# A nanobody on the helices of a MazG-like protein

The surface covered by the binder was built from helices of a MazG-like family protein from Streptomyces griseus. It mixed leucines and a tryptophan with many charged side chains, especially glutamates. All structures and binding outcomes described here came from computation, and none was measured.

Target sequence: MTTPDYWPTIDGLVDWLDERNGRPEPELTLRVLKLSEEVGEVAQAWIGFLGQNPRKGVTHRRVDVADELCDVIVTASVALASIVEDPASHFDKKLRQIAAARPRTP

Starting nanobody sequence: QVQLVESGGGLVQPGGSLRLSCAASGFVDRISIVAWFRQAPGKEREGVSWLAISSGIKTYVDSVKDRFTISRHNANNTVYLQMNMLKPEDTAIYYCAADADPSKRDKHLGILYWGQGTQVTVSS

Residues are numbered sequentially along each chain, without an antibody numbering scheme. Each step mutated the parent sequence, the best design up to that point, and was compared with it. The starting nanobody could not be placed on the target with confidence.

## The CDR2 and CDR3 loops

The first step put tyrosine in place of the binder's Ile111, in CDR3, which had no reliable contacts yet. The mutation appeared to impair predicted binding and was dropped. The placement stayed uncertain, offering no structural explanation.

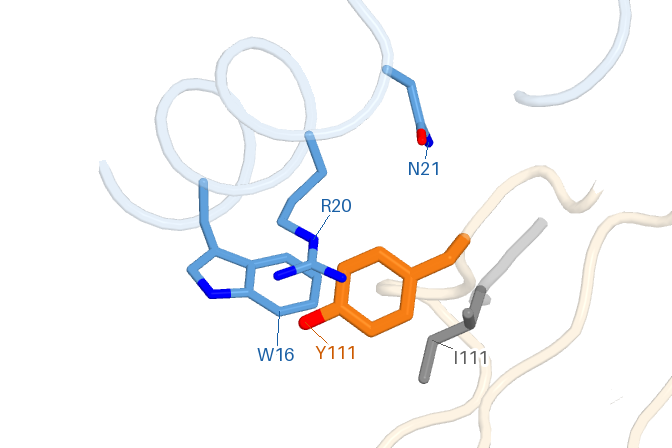
Tyrosine (orange) in place of Ile111 (gray), with the target's Trp16, Arg20 and Asn21 (blue). In every panel, a dashed line is a polar contact in that particular model; the text goes by what most predictions agree on, which may be fewer bonds.

Next came proline in place of Ser55, in the binder's CDR2, likewise without assignable contacts. For this variant, modelled binding deteriorated, and serine stayed. Proline restricts the backbone and removes its hydrogen-bond donor, but with the complex still undefined, neither effect could be blamed.

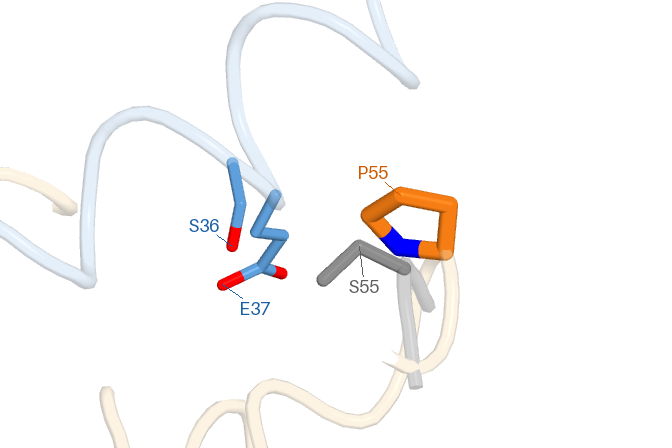
Proline in place of Ser55, with the target's Ser36 and Glu37.

The third step put tyrosine in place of the binder's Gly110, another CDR3 residue with no established partner. The variant was expected to bind far more tightly and became the parent sequence. A defined complex emerged, with Tyr110 lying against the target's Leu17, Asn21, Glu27, Leu30 and Lys34. It hydrogen-bonded to Glu27 and, through its backbone, to Asn21. A broad ring with a polar tip probably suited this mixed surface, anchoring the loop where glycine had offered no side chain.

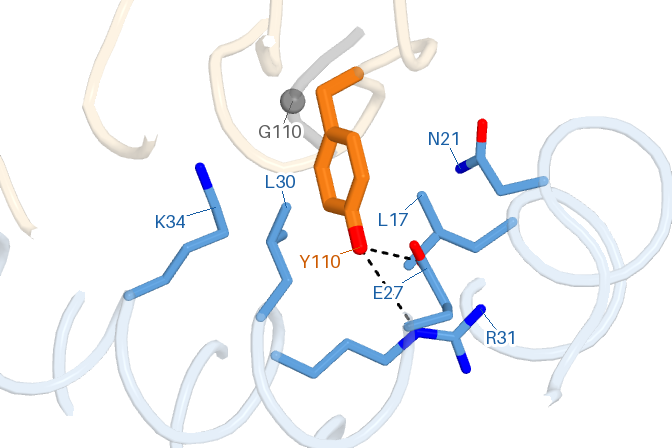
Tyrosine in place of Gly110, with the target's Leu17, Asn21, Glu27, Leu30 and Lys34.

Leucine was then tried in place of Asp99, a CDR3 residue that formed a salt bridge with the target's Lys34. This appeared to improve computed binding and was carried forward. Leu99 rested on the target's Leu30 and Lys34, and the binder's Phe37 also reached Leu30, although its Ile33 lost some packing. Since much of a lysine side chain is hydrocarbon, nonpolar contact here may have been worth more than the charge pair.

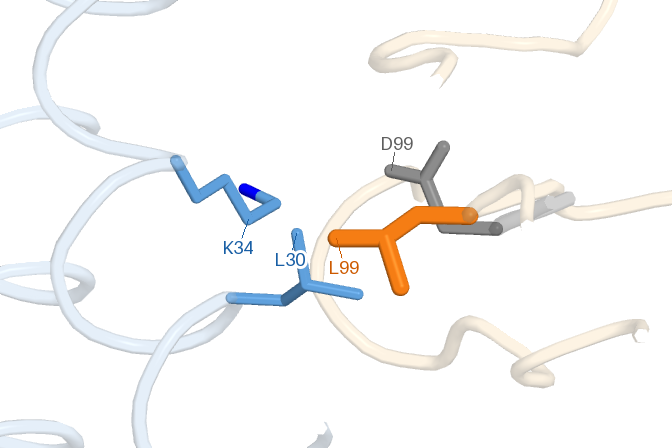
Leucine in place of Asp99, with the target's Leu30 and Lys34.

## CDR3 among acidic and nonpolar side chains

The fifth step put threonine in place of the binder's Lys107, which made salt bridges with the target's Glu38, Glu41, Glu68 and Asp71. Predicted binding weakened, so lysine was retained. Thr107 only grazed the target's Lys34. The acidic cluster had lost a long, positively charged partner, the likely cause of the decline.

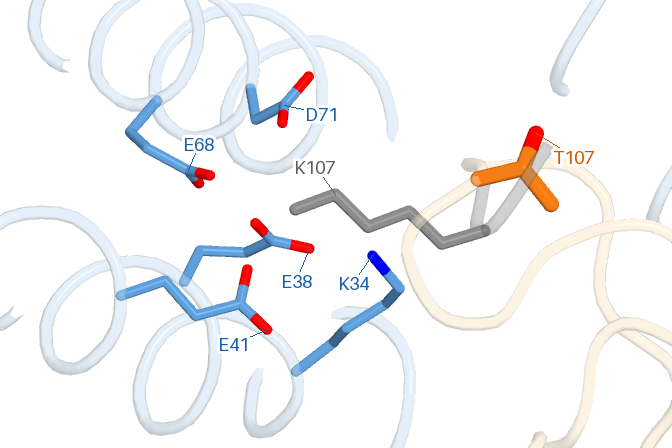
Threonine in place of Lys107, with the target's Glu38, Glu41, Glu68 and Asp71.

The following step combined glycine in place of Ala52, valine in place of Pro102, arginine in place of Lys104 and aspartate in place of Tyr110. Ala52, in CDR2, had lain against the target's Ser36 and Glu37, and Tyr110 against Leu17, Glu27 and Lys34; the other two had no steady partners. The variant was expected to bind less tightly and was set aside. Val102 reached the target's Trp16 and Asp110 paired with Lys34, but position 110 lost Leu17 and Glu27, Gly52 kept little contact, and Arg104 made none that lasted. Lost packing may have outweighed the gains, though no single mutation could be held responsible.

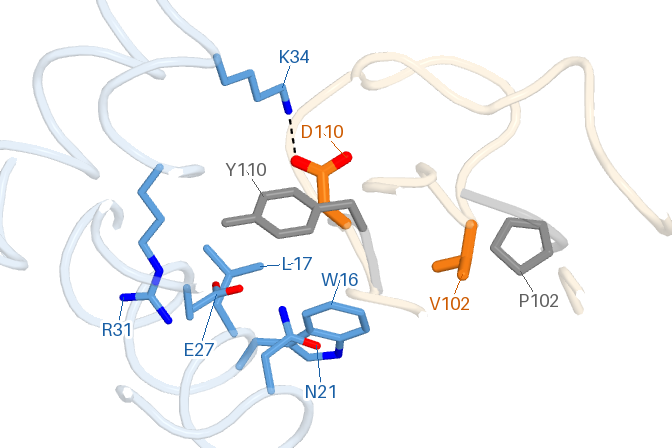
Aspartate in place of Tyr110 and valine in place of Pro102, with the target's Trp16, Leu17, Glu27 and Lys34.

The seventh step placed valine at each of the binder's Leu99, Leu109 and Ile111, with phenylalanine in place of Tyr110. On the target, Leu99 had covered Leu30 and Lys34, Leu109 had touched Trp16, Tyr110 had bonded to Asn21 and Glu27, and Ile111 had brushed Asn21. The combination appeared to impair modelled binding severely and was discarded. The binder no longer had a dependable position, perhaps because several CDR3 side chains had been trimmed at once.

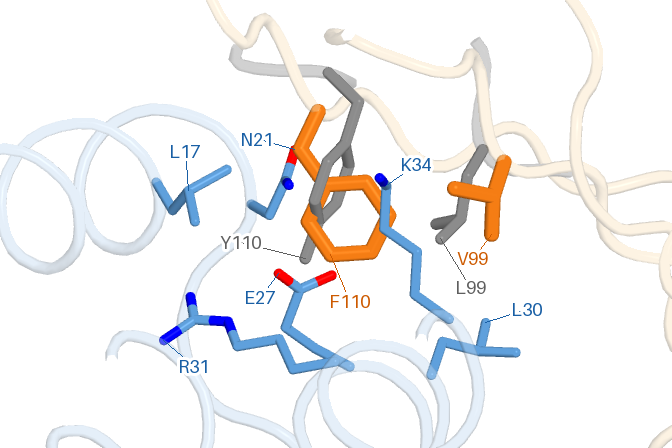
Phenylalanine in place of Tyr110 and valine in place of Leu99, with the target's Leu17, Glu27, Leu30 and Lys34.

Asparagine was next put in place of the binder's Leu109, the neighbor of the target's Trp16. Computed binding deteriorated sharply, and leucine remained. Asn109 still touched Trp16, but the binder's Tyr110 and Leu112 lost their backbone hydrogen bonds to the target's Asn21. A polar amide was probably a poor partner for the indole ring, and the change seemed to unsettle the adjoining loop.

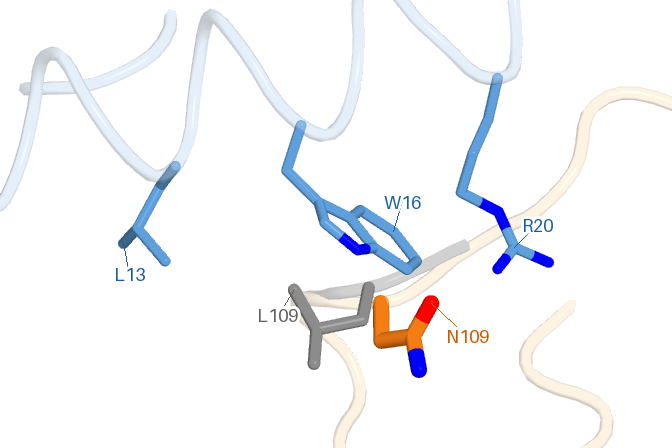
Asparagine in place of Leu109, with the target's Leu13, Trp16 and Arg20.

The ninth step put histidine in place of the binder's Tyr110, whose ring spanned the target's Leu17, Glu27 and Lys34. The variant was predicted to bind far less tightly and was not kept. His110 preserved the hydrogen bonds to Asn21 and Glu27 but no longer lay against Lys34. Those bonds apparently could not compensate for a smaller, more polar ring.

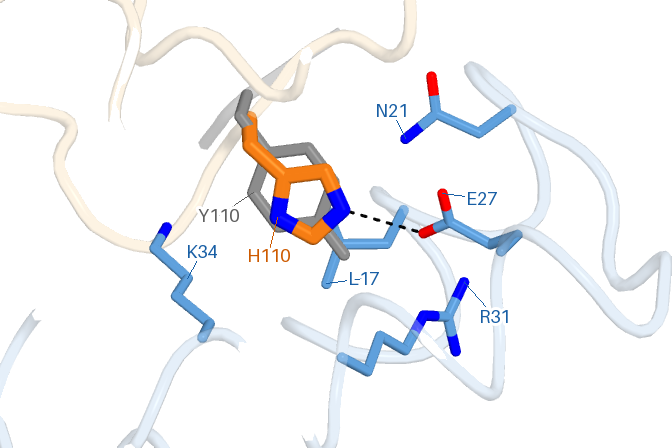
Histidine in place of Tyr110, with the target's Leu17, Asn21, Glu27 and Lys34.

Serine in place of the same Tyr110 followed. It appeared to impair predicted binding greatly, and tyrosine stayed. Ser110 kept the backbone bond to the target's Asn21 and hydrogen-bonded to Lys34, but all the ring's packing vanished. This again suggested that the position needed to cover surface as well as make bonds.

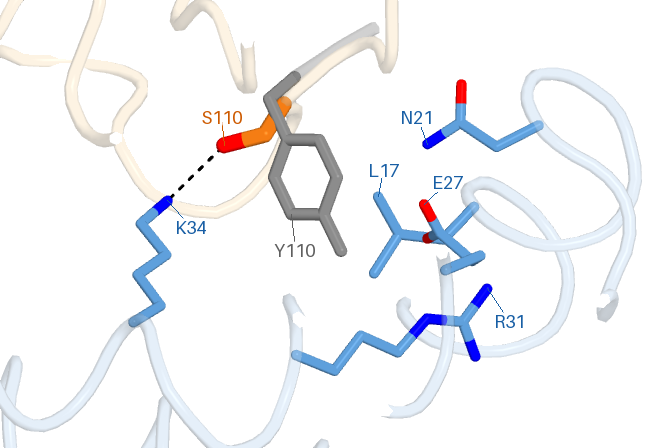
Serine in place of Tyr110, with the target's Leu17, Asn21, Glu27 and Lys34.

## The helical face from Asn21 to Glu37

The eleventh step put tryptophan in place of the binder's Ile33, a CDR1 residue resting on the target's Lys34. Modelled binding fell steeply, and the mutation was rejected. Trp33 touched the target's Leu30, Leu33 and Lys34, but the binder's Phe37 came away from Leu30, and its Ala52 from Ser36 and Glu37. The bulky ring seemed to gain its contacts by displacing its neighbors.

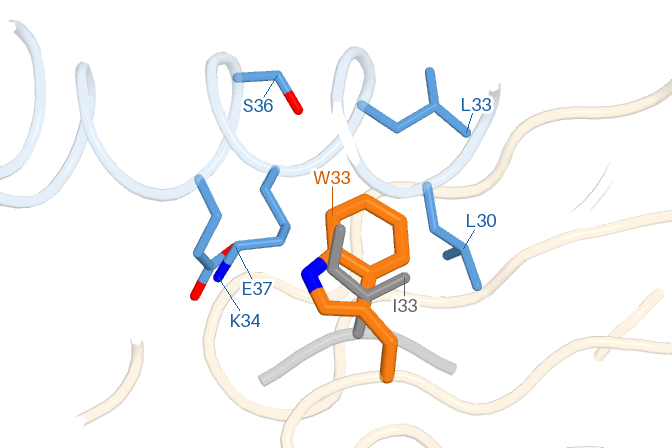
Tryptophan in place of Ile33, with the target's Leu30, Leu33, Lys34, Ser36 and Glu37.

Another step joined leucine in place of Ile53, valine in place of Ile57, alanine in place of Tyr110 and glutamine in place of Leu112. In CDR2, Ile53 had made a backbone bond to the target's Glu37 and Ile57 had touched Ser36; in CDR3, Tyr110 and Leu112 had both engaged Asn21 and Glu27. The variant was expected to bind far less tightly and was abandoned. No reliable complex remained. Losing the tyrosine ring was a plausible cause, although the other mutations could have contributed.

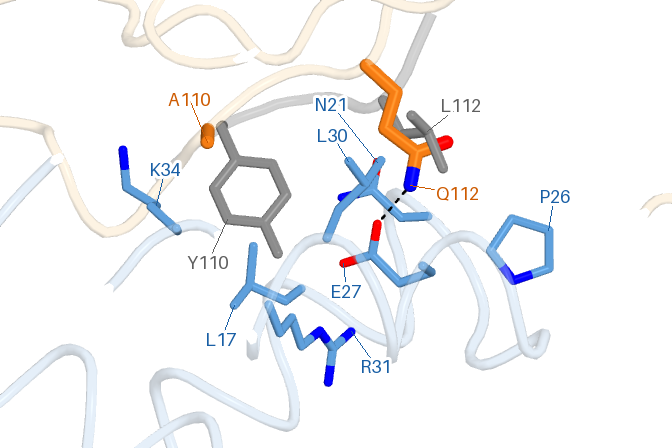
Alanine in place of Tyr110 and glutamine in place of Leu112, with the target's Leu17, Asn21, Glu27 and Lys34.

Alanine was then put in place of the binder's Leu112, which lay against the target's Asn21 and Glu27 and bonded to Asn21 through its backbone. This appeared to have little effect on computed binding, and the parent sequence was unchanged. Ala112 lost Glu27 but kept both contacts with Asn21, suggesting that the longer side chain was dispensable.

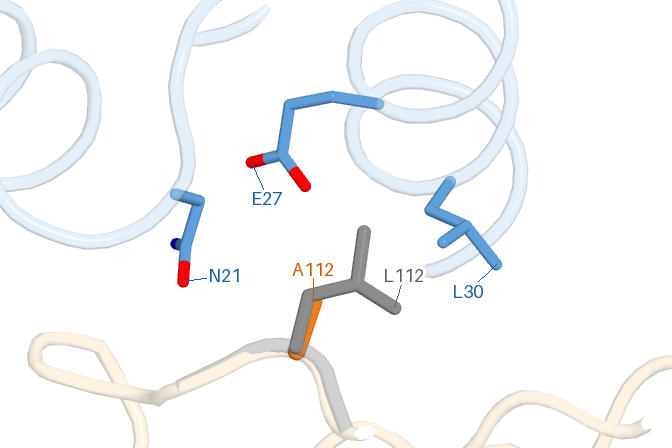
Alanine in place of Leu112, with the target's Asn21, Glu27 and Leu30.

The fourteenth step put arginine in place of the binder's Ala52, which sat against the target's Ser36 and Glu37. Predicted binding deteriorated markedly, so alanine stayed. Arg52 hydrogen-bonded to Ser36 but formed no salt bridge with Glu37, and the binder's Ser55 lost its bonds to both. The long side chain probably pushed CDR2 away from the helix.

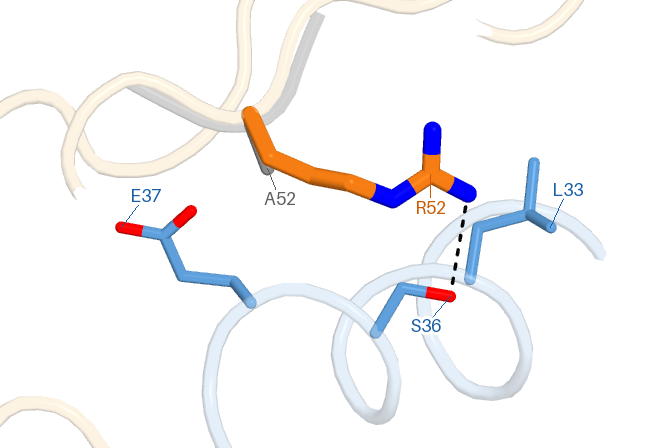
Arginine in place of Ala52, with the target's Leu33, Ser36 and Glu37.

Phenylalanine in place of the binder's Tyr110 removed only the hydroxyl from the residue that hydrogen-bonded to the target's Glu27. The variant was expected to bind less tightly and was dropped, though the loss was smaller than with histidine or serine. Phe110 kept the target's Leu17, Asn21 and Lys34 and touched Arg31, but lost Glu27. The large ring thus seemed to supply much of the benefit, with the hydroxyl adding to it.

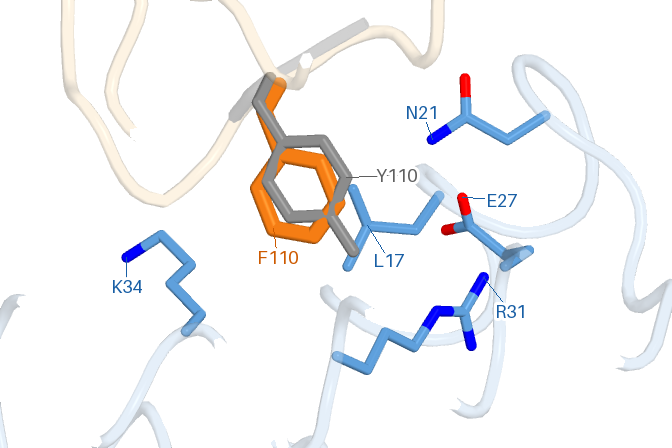
Phenylalanine in place of Tyr110, with the target's Leu17, Glu27, Arg31 and Lys34.

Tyrosine was next put in place of the binder's Ala52, beside the target's Ser36 and Glu37. It appeared to impair modelled binding badly and was discarded. Tyr52 added packing and a hydrogen bond to the target's Leu33, but the binder's Ile53 and Ser55 lost their backbone bonds to Glu37. As with arginine, bulk probably disrupted the close approach of CDR2.

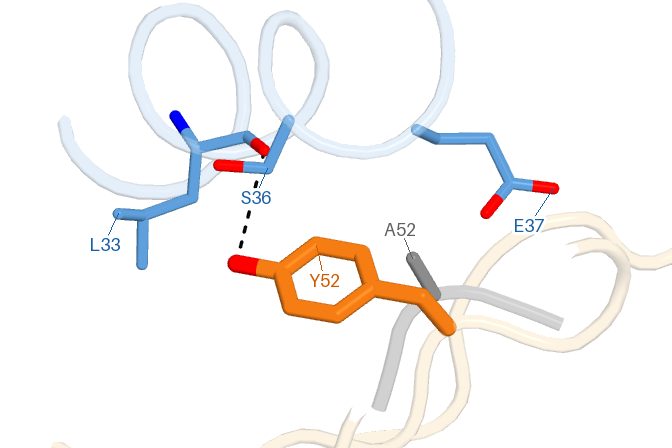
Tyrosine in place of Ala52, with the target's Leu33, Ser36 and Glu37.

## The CDR1 and CDR3 loops

The seventeenth step combined leucine in place of Ile33, phenylalanine in place of Leu109, threonine in place of Ile111 and alanine in place of Leu112. These binder residues had respectively touched the target's Lys34, touched Trp16, grazed Asn21, and engaged Asn21 and Glu27. Computed binding improved, and the variant became the parent sequence. The binder's Leu33 now met the target's Leu33, Phe109 covered Leu13 as well as Trp16, Thr111 hydrogen-bonded to Arg20, and Ala112 kept the backbone bond to Asn21. Alanine alone had been about neutral, so the gain probably involved the other mutations, whose shares could not be separated.

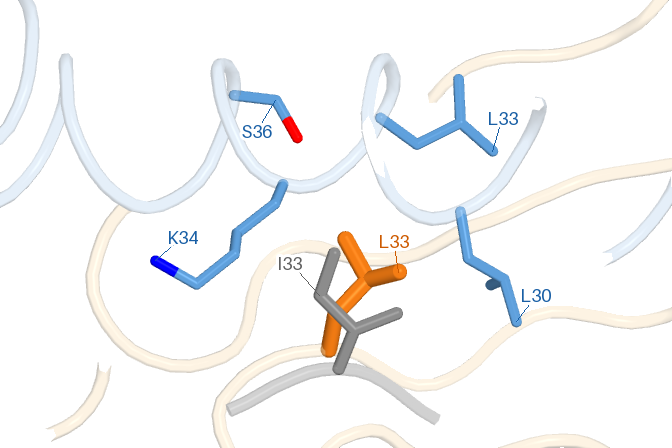
Leucine in place of Ile33, with the target's Leu30, Leu33, Lys34 and Ser36.

Proline was then put in place of Lys104, a CDR3 residue without a steady partner. The variant was predicted to bind about as well as the parent sequence, which was retained. Pro104 also stayed clear of the target. Elsewhere, the binder's Asp101 paired with the target's Lys34 while Tyr110 lost its bond to Glu27, shifts that may have offset one another.

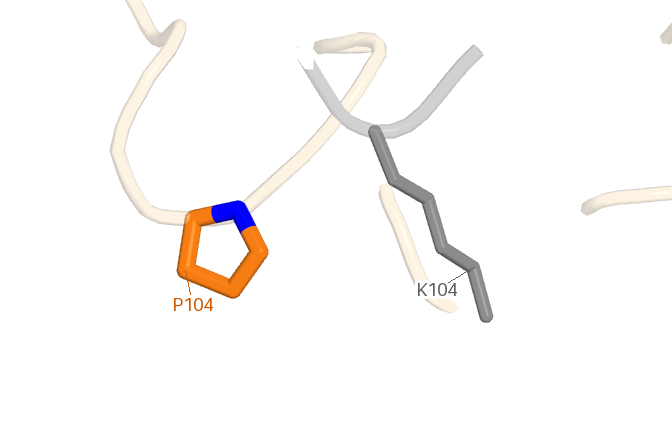
Proline in place of Lys104, with the old binder laid onto the new pose and no target residue close enough to draw.

Threonine in place of Val28 altered a CDR1 residue that also had no lasting target contact. It appeared to leave predicted binding essentially unchanged and was not adopted. Thr28 remained outside the interface, probably explaining the indifference.

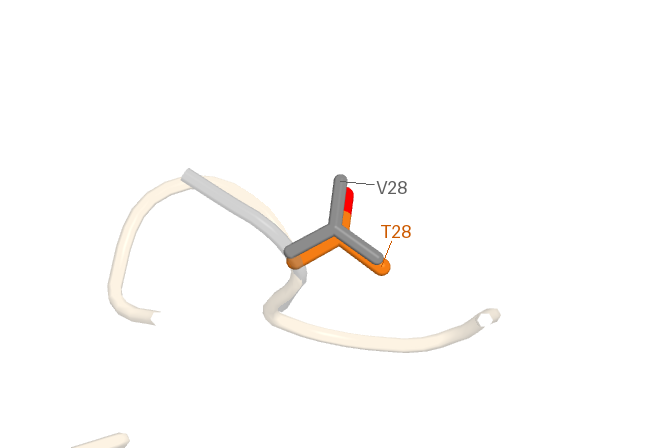
Threonine in place of Val28, with no target residue close enough to draw.

## The whole interface

The best design came from the seventeenth step and carried Leu33, Leu99, Phe109, Tyr110, Thr111 and Ala112. It had a confidently modelled interface and was predicted to bind far better than the starting nanobody.

Final nanobody sequence: QVQLVESGGGLVQPGGSLRLSCAASGFVDRISLVAWFRQAPGKEREGVSWLAISSGIKTYVDSVKDRFTISRHNANNTVYLQMNMLKPEDTAIYYCAALADPSKRDKHFYTAYWGQGTQVTVSS

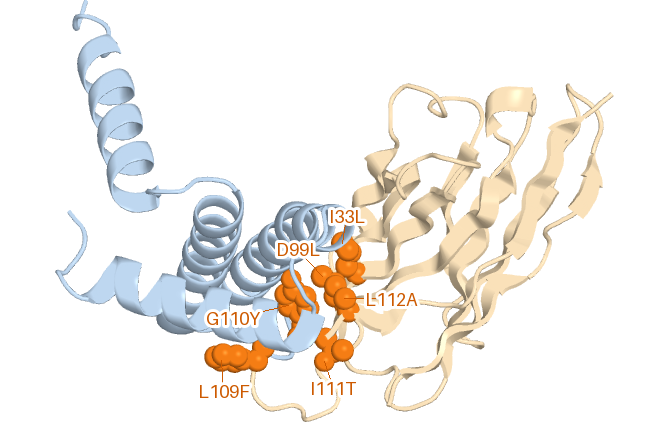
The final complex, with the target pale blue, the binder pale orange and side chains that differ from the start as orange spheres.

The predictions favored a binder anchored by CDR3. They preferred tyrosine at position 110, covering the target's Leu17 and Lys34 and bonding to Glu27, and leucine over aspartate at 99, against Leu30 and Lys34. They favored a large nonpolar residue at 109, beside the target's Leu13 and Trp16, and lysine at 107, facing the acidic cluster. Position 112 could be small while its backbone held the target's Asn21. Threonine at 111 and leucine at 33 were supported only in combination.

Around this core, the binder's framework residues Phe37 and Trp114 covered the target's Pro26 and Leu30, and a small Ala52 seemed to let the CDR2 backbone reach Glu37. The predictions argued against bulky side chains at binder position 52, tryptophan at 33, a polar replacement at 109, and loss of the charge at 107 or the large ring at 110. They gave no reward for new contacts won by displacing neighbors that already fitted.